Interviewer: The target is a TonB C-terminal domain-containing protein from a candidate division KSB1 bacterium.

Target sequence: MRTRKYLLLAVAVLTPYACLKPYQRPATTASDTNVPTAQTQDAAFAADLKPEPVGGLAALQAKVHQPDEVWKENRFGTAVVAATISSNGRVVETRIVQSSGSAAMDAEAMLAVARASWNPGRQNGEPVTATVEVPIQFGPNY

Starting nanobody, numbered sequentially: QVQLVESGGGLVQAEGSLRLSCLVSGDVLSTSQVGWYRQAPGKQREFVARISPDDSTLYADSVRGRFTISKDNSKKTLYLQMGSLQPEDTAVYYCRLHGPRVYWGQGTQVTVSS

The two are predicted to dock like this:
């Protein structure tokens, strides 16, 4: 039902009396998703099962491109990438949380994570957006 | 599983040329970084050259301009064309593939006489 009681106060409207009562918003429906906020984001992205690369970390590691300094200088390092994986298995974000000490290694670590196929994390059996930290190894033996 | 077999080594005079081959079993050559190392008697194994899946190449300074790395994915073969050979190039040459793990060949001897 639409009320038109607002008028004369409009520009001087005073919807008369109905305008003076604040509306109550209906409660959010049960279909309203409990989308995690940024606050305690690690807790909001915590899942019963963390996201996993298809074929496991070994399959991801096998596709890492070793930078020139590994081949020529036998350099080694470990980069740790935080990967946020959506409920449909897409990589939404990557960032370095522990640098290998080499810009080339860190860049490849993020690219390797982004190239991988992912199984999403799960909470109560349902796929959810979640973050996982992924160690990426560099060196003459990897 | 994956095996690497080098061939084409031998004895050559200084300033001569050789082509080394590395046959790669398995369907991994097109997707892997592959390269050559060498080891002279009493020395540590040292890098020679690498080719990546995108065909980008890398050379040790001591061989740049004299050696050329290449591959033929349809023949599953990695090559090293060695020119202007010198006695200090005398070594066992090893093929290396960086795939699901690191693989090495058994090596092929190259001897450059003065």
């Amino acid at each position: 039902m639409r009320t038109r009681k607002y008028l004369l106060l409009a520009v001087a409207v005073l919807t008369p009396y109905a305008c003076l009562k604040p509306y109550q918003r209906p409660a959010t429906t049960a279909s309203d998703t409990n989308v995690p906020t940024a606050q305690t984001q690690d807790a909001a992205f915590a899942a019963d099962l963390k996201p996993e690369p298809v074929g496991g970390l070994a399959a991801l590691q096998a596709k890492v491109h070793q930078p020139d300094e590994v081949w020529k200088e036998n350099r080694f390092g470990t980069a740790v990438v935080a990967a946020t994986i959506s409920s449909n298995g897409r990589v939404v974000e990557t960032r370095i949380v522990q640098s290998s000490g080499s810009a080339a290694m860190d860049a490849e670590a993020m690219l390797a994570v982004a190239r991988a196929s992912w199984n999403p994390g799960r909470q109560n059996g349902e796929p959810v957006t979640a973050t996982v930290e992924v160690p990426i190894q560099f060196g003459p033996n990897y | 599983q994956v095996q690497l077999v080098e061939s084409g080594g031998g004895l050559v005079q200084a300033e001569g040329s050789l082509r080394l081959s590395c046959l790669v079993s398995g369907d991994v050559l097109s997707t892997s970084q592959v390269g050559w190392y060498r080891q002279a008697p009493g020395k540590q194994r040292e890098f020679v050259a690498r080719i990546s899946p995108d065909d980008s190449t890398l050379y040790a300074d001591s061989v740049r301009g004299r050696f050329t790395i290449s591959k033929d994915n349809s023949k599953k073969t990695l090559y090293l064309q060695m020119g202007s050979l010198q006695p200090e190039d005398t070594a066992v040459y090893y093929c290396r593939l960086h795939g699901p793990r690191v693989y090495w060949g058994q090596g092929t001897q190259v001897t450059v006489s003065s």

Designer: All structures here are modeled, and every effect on binding is predicted rather than measured.

Interviewer: The first candidate is S52N, at a CDR2 serine with no stable target contact. Is it a stronger binder?

Designer: Yes, it's predicted to be stronger, and it becomes the parent sequence. The asparagine has no stable contact either, so the contacts don't explain the gain.

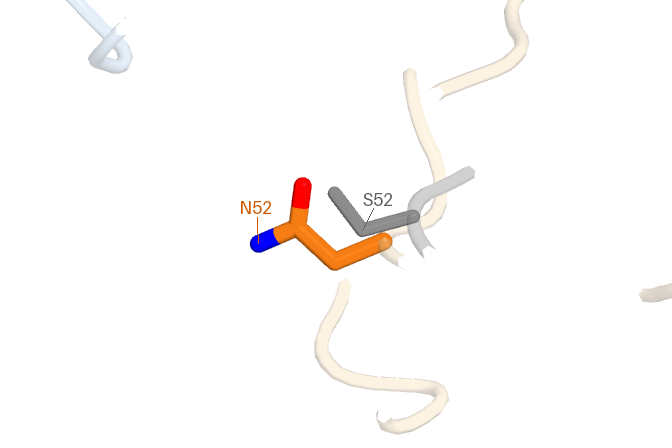
S52N, with no target residue close enough to draw; close-ups show old side chains in gray, new ones in orange and target residues in blue. In every panel, a dashed line is a polar contact in that particular model; the description keeps to bonds found in a majority of the models.

Interviewer: G35 in CDR1 grazes the target's W71. If we make G35S, do we lose affinity?

Designer: Yes, predicted affinity falls sharply, and no reliable binding pose emerges. Glycine may leave room that the tryptophan needs.

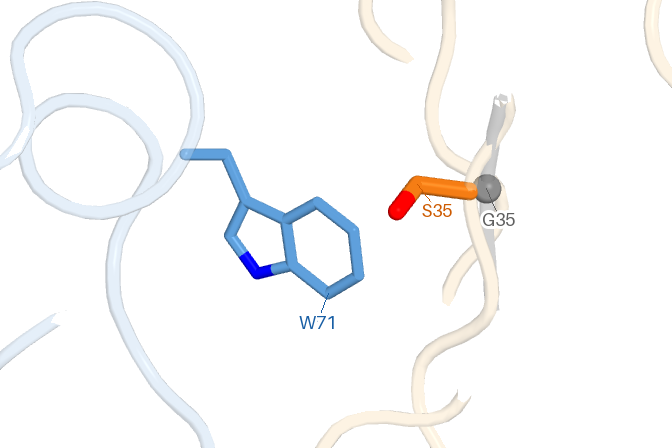
G35S laid onto the parent's pose, beside target W71.

Interviewer: In CDR3, G99 brushes target A62, while R101 has no lasting contact. What happens to binding with G99V+R101K?

Designer: It's predicted to get much weaker, with no convincing pose. Branched valine could restrict a loop that glycine lets bend, but this pair doesn't separate the two replacements.

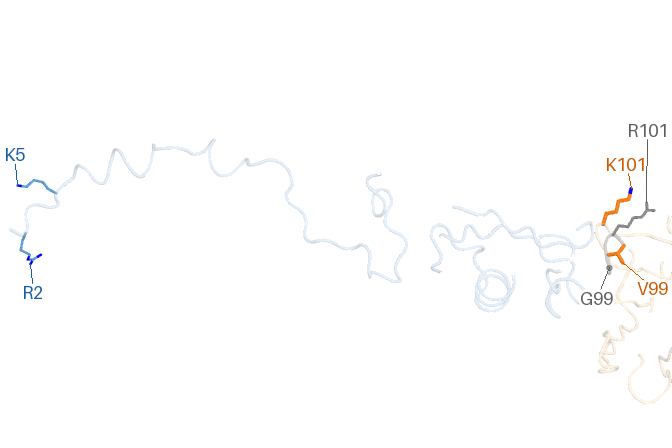
G99V+R101K, with target R2 and K5.

Interviewer: R96 in CDR3 rests against target W71 and P140 and hydrogen-bonds to P140's backbone. Is binding better after R96Y, or not?

Designer: Not. It's predicted to be far worse, and the placement becomes uncertain. A rigid ring may not fit where arginine can flex.

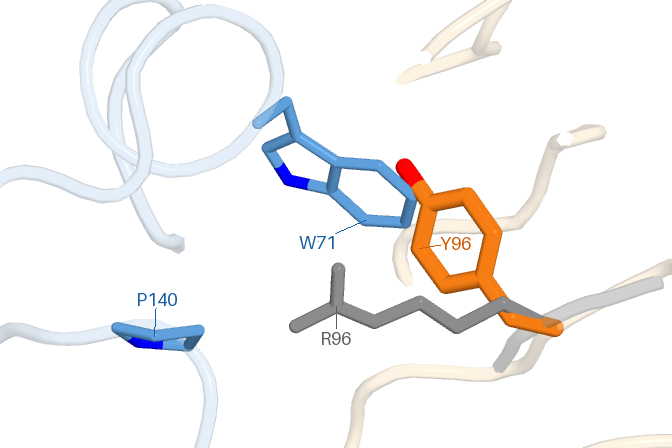
R96Y laid onto the parent's pose, with target W71 and P140.

Interviewer: D55 in CDR2 has no consistent target contact. Is the D55G variant a stronger binder?

Designer: No, it's expected to bind about as well. Glycine doesn't engage the target either, and the parent sequence stays.

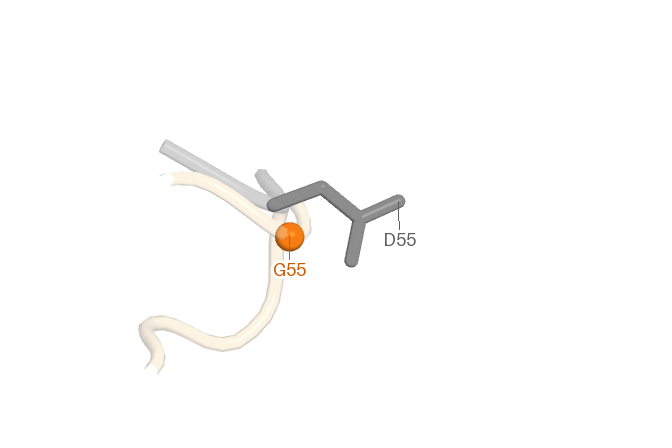
D55G, with no target residue close enough to draw.

Interviewer: P53 in CDR2 lightly touches target H65, as G99 does A62. Do we lose affinity with P53S+G99S?

Designer: Yes, computed affinity drops steeply, without a dependable pose. Losing proline or glycine can reshape a loop, so either could be responsible.

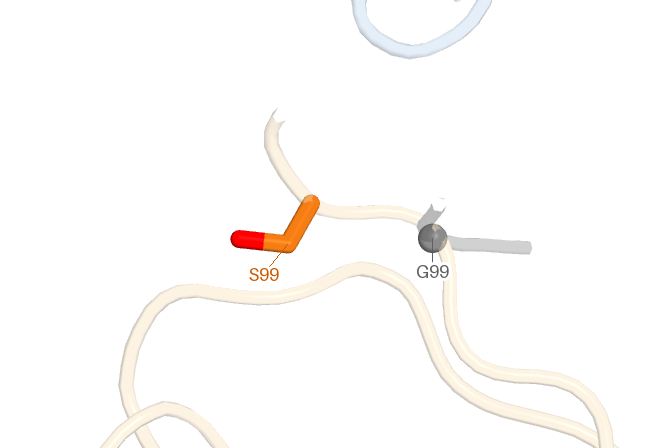
G99S from the P53S+G99S candidate, with no target residue close enough to draw.

Interviewer: V102 in CDR3 lies against target N141 and Y142, and G99 skims A62. What happens if we go with G99W+V102A?

Designer: Modeled binding gets much weaker. The tryptophan finds no stable partner, and alanine keeps only N141, although the binder's R96 gains a hydrogen bond to target Y142's backbone. Lost packing and a disturbed loop could both contribute.

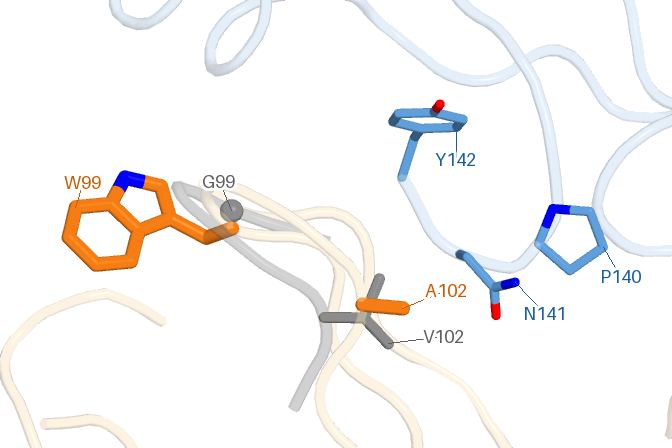
G99W+V102A, with target P140, N141 and Y142.

Interviewer: Take G99S alone, at that same light contact with A62. Is binding better, or not?

Designer: Not. The prediction is far worse, with no trustworthy pose. Even a small side chain is enough, suggesting this loop needs glycine's backbone freedom. That could account for the earlier pairs involving G99, without clearing their other replacements.

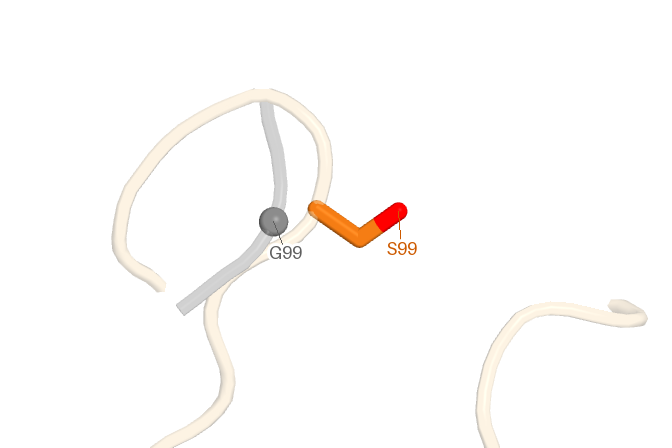
G99S, with no target residue close enough to draw.

Interviewer: R96 contacts target W71 and P140, and P100 in CDR3 grazes A62. Is R96S+P100A a stronger binder?

Designer: Yes, much stronger in the prediction, and it's the new parent sequence. S96 has no stable contact, while A100 nestles against target A58. The binder's Q33 gains a hydrogen bond to H65, its G99 backbone bonds to Y142, and its V102 reaches P140. Its Y37 and H98 lose hydrogen bonds to the backbones of W71 and Y142, respectively. Removing a bulky arginine and a rigid proline may let CDR3 settle better, though neither can be credited alone.

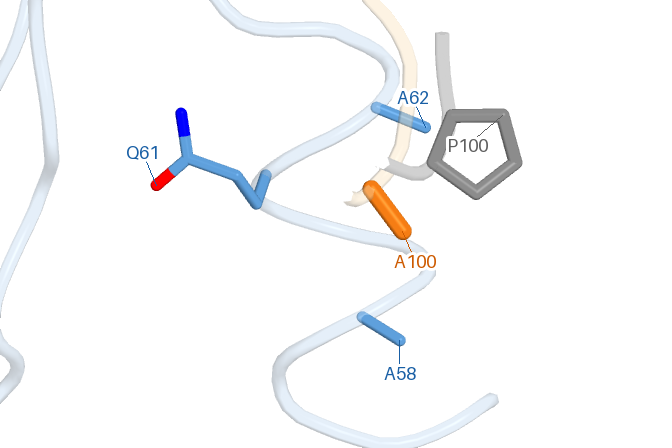
P100A from R96S+P100A, with the old binder laid onto the new pose near target A58, Q61 and A62.

Interviewer: H98 in CDR3 now sits against target Q66, W71 and Y142 and hydrogen-bonds to G139's backbone. V102 lines P140 through Y142, with a backbone-to-backbone bond to Y142. If we make H98E+V102R, do we lose affinity?

Designer: Yes, predicted affinity falls a long way. E98 holds only Q66, now with a hydrogen bond, and R102 lies against W71 and P140. Binder Y37 regains its bond, but the contacts that Q33, G99 and A100 just gained disappear. Two charged side chains probably suit this ring-rich patch poorly.

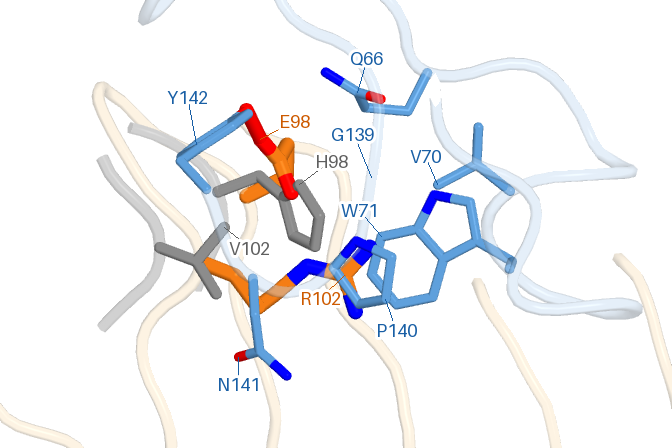
H98E+V102R, with target residues including Q66, W71, P140 and Y142.

Interviewer: N52 now brushes target H65, and H98 has the contacts just described. What happens to binding with N52Q+H98T?

Designer: It's expected to weaken greatly, and no clear pose forms. Threonine may be too small to replace the ring, but the effect of N52Q can't be separated.

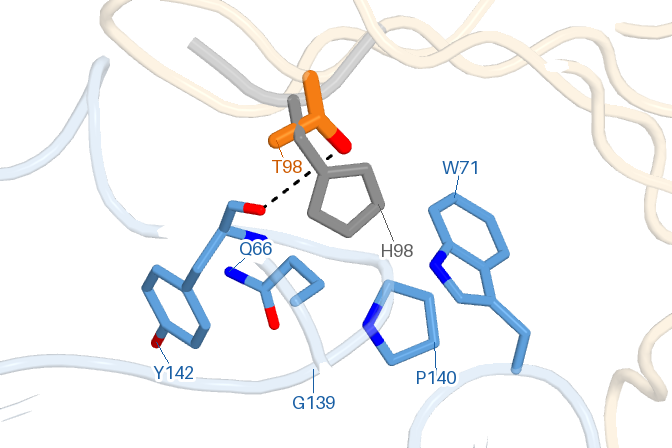
H98T from N52Q+H98T, with target Q66, W71, G139, P140 and Y142.

Interviewer: Is binding better after H98N alone, at that spot among target Q66, W71 and Y142?

Designer: No, it's modeled as far worse. The pose shifts, and N98 hydrogen-bonds to target A62's backbone instead. Binder Q33 trades its H65 bond for one to W71, and R101 meets N141, while G99 loses its bond to Y142 and A100 leaves A58. Histidine-like polarity without the ring seems insufficient.

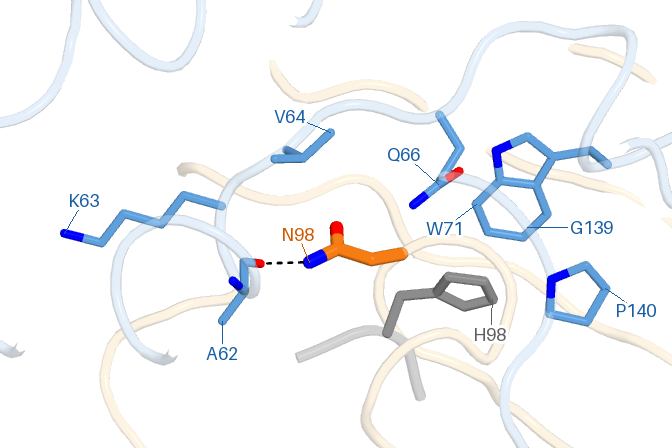
H98N, with target residues including A62, Q66 and W71.

Interviewer: R101 now just reaches target Y142. Is the R101K variant a stronger binder?

Designer: No, its predicted binding is about the same, so it isn't carried forward. Lysine leans on Y142 and keeps the positive charge. That points toward G99V as the trouble in their earlier pairing, though the parent differed.

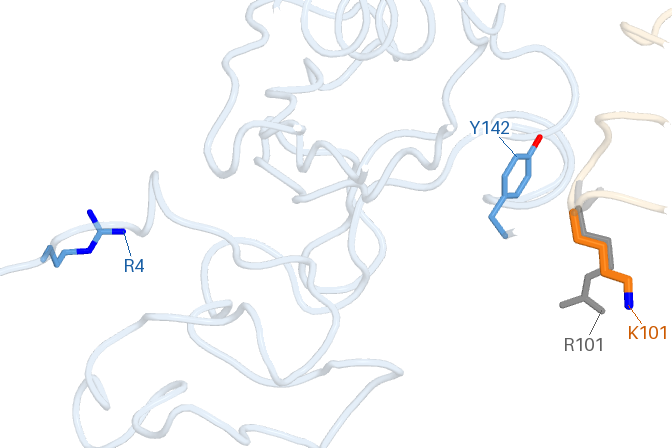
R101K, with target R4 and Y142.

Interviewer: If we make H98R, replacing the histidine against target Q66, W71, G139 and Y142, do we lose affinity?

Designer: Yes, computed affinity falls heavily, with no settled pose. A long, charged side chain probably can't fill the space as a compact ring does.

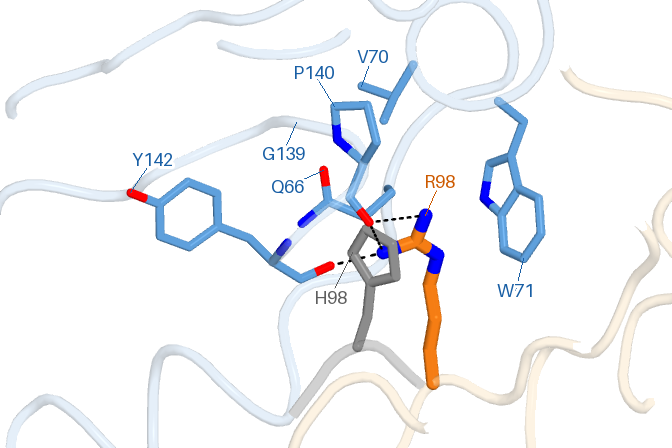
H98R, with target residues including Q66, W71, G139 and Y142.

Interviewer: What happens to those same contacts, and to binding, with H98Y?

Designer: Predicted binding is roughly unchanged, and the parent sequence stays. Tyrosine rests against target Q66, W71, G139 and P140, without histidine's hydrogen bond. Binder F47 loses K72, and both V102 and W104 lose interactions with N141. An aromatic ring appears to matter more than that particular bond.

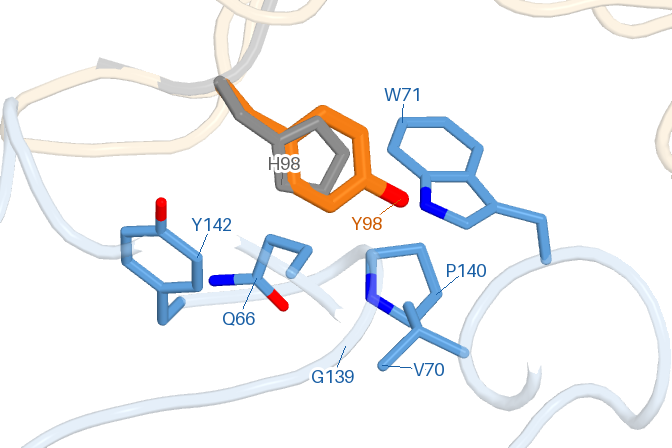
H98Y, with target residues including Q66, W71, G139 and P140.

Interviewer: L58 in CDR2 lies against target D68 and K72, while S96 has no stable contact. Is binding better after L58M+S96D, or not?

Designer: Not. It's predicted to be far worse, lacking a credible pose. Aspartate could put an unpaired charge near the target's W71, or methionine could pack less well; the pair leaves that open.

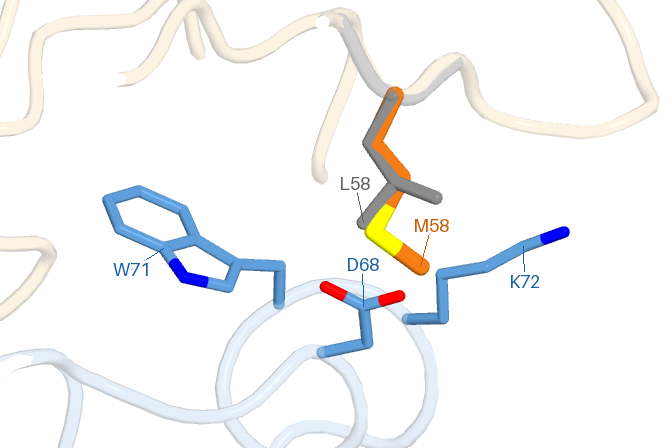
L58M+S96D laid onto the parent's pose, with target D68, W71 and K72.

Interviewer: Which design ranks best overall?

Designer: S52N+R96S+P100A, predicted to bind far better than the start, with a confidently modeled interface.

Final sequence: QVQLVESGGGLVQAEGSLRLSCLVSGDVLSTSQVGWYRQAPGKQREFVARINPDDSTLYADSVRGRFTISKDNSKKTLYLQMGSLQPEDTAVYYCSLHGARVYWGQGTQVTVSS

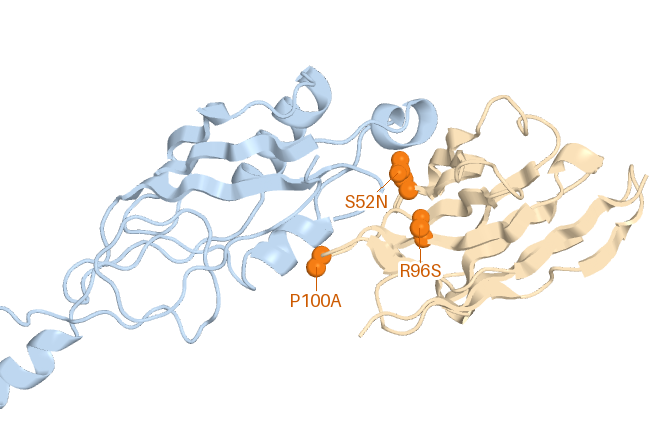
The final complex, with the target pale blue, the binder pale orange and side chains that differ from the start as orange spheres.

Interviewer: What does this target want from a binder?

Designer: The predictions favor surrounding its W71 with binder Q33, Y37, F47, R50 and an aromatic residue at 98, either histidine or tyrosine. Binder Q33 also hydrogen-bonds to H65 and Q66's backbone, while R50 and D61 form salt bridges with target D68 and K72. Those framework and CDR contacts at 33, 37, 47, 50 and 61 appear in the models but aren't tested by replacement. The target's P140 through Y142 stretch is held by V102's compact hydrophobic side chain, W104, and backbone bonds from G99 and V102.

On the binder, the predictions favor glycine at 35 and 99, asparagine over serine at 52, and small, neutral serine and alanine together at 96 and 100. Position 55 tolerates glycine, and 101 tolerates lysine. They argue against adding side chains at 35 or 99, putting tyrosine or possibly aspartate at 96, and giving up the ring at 98.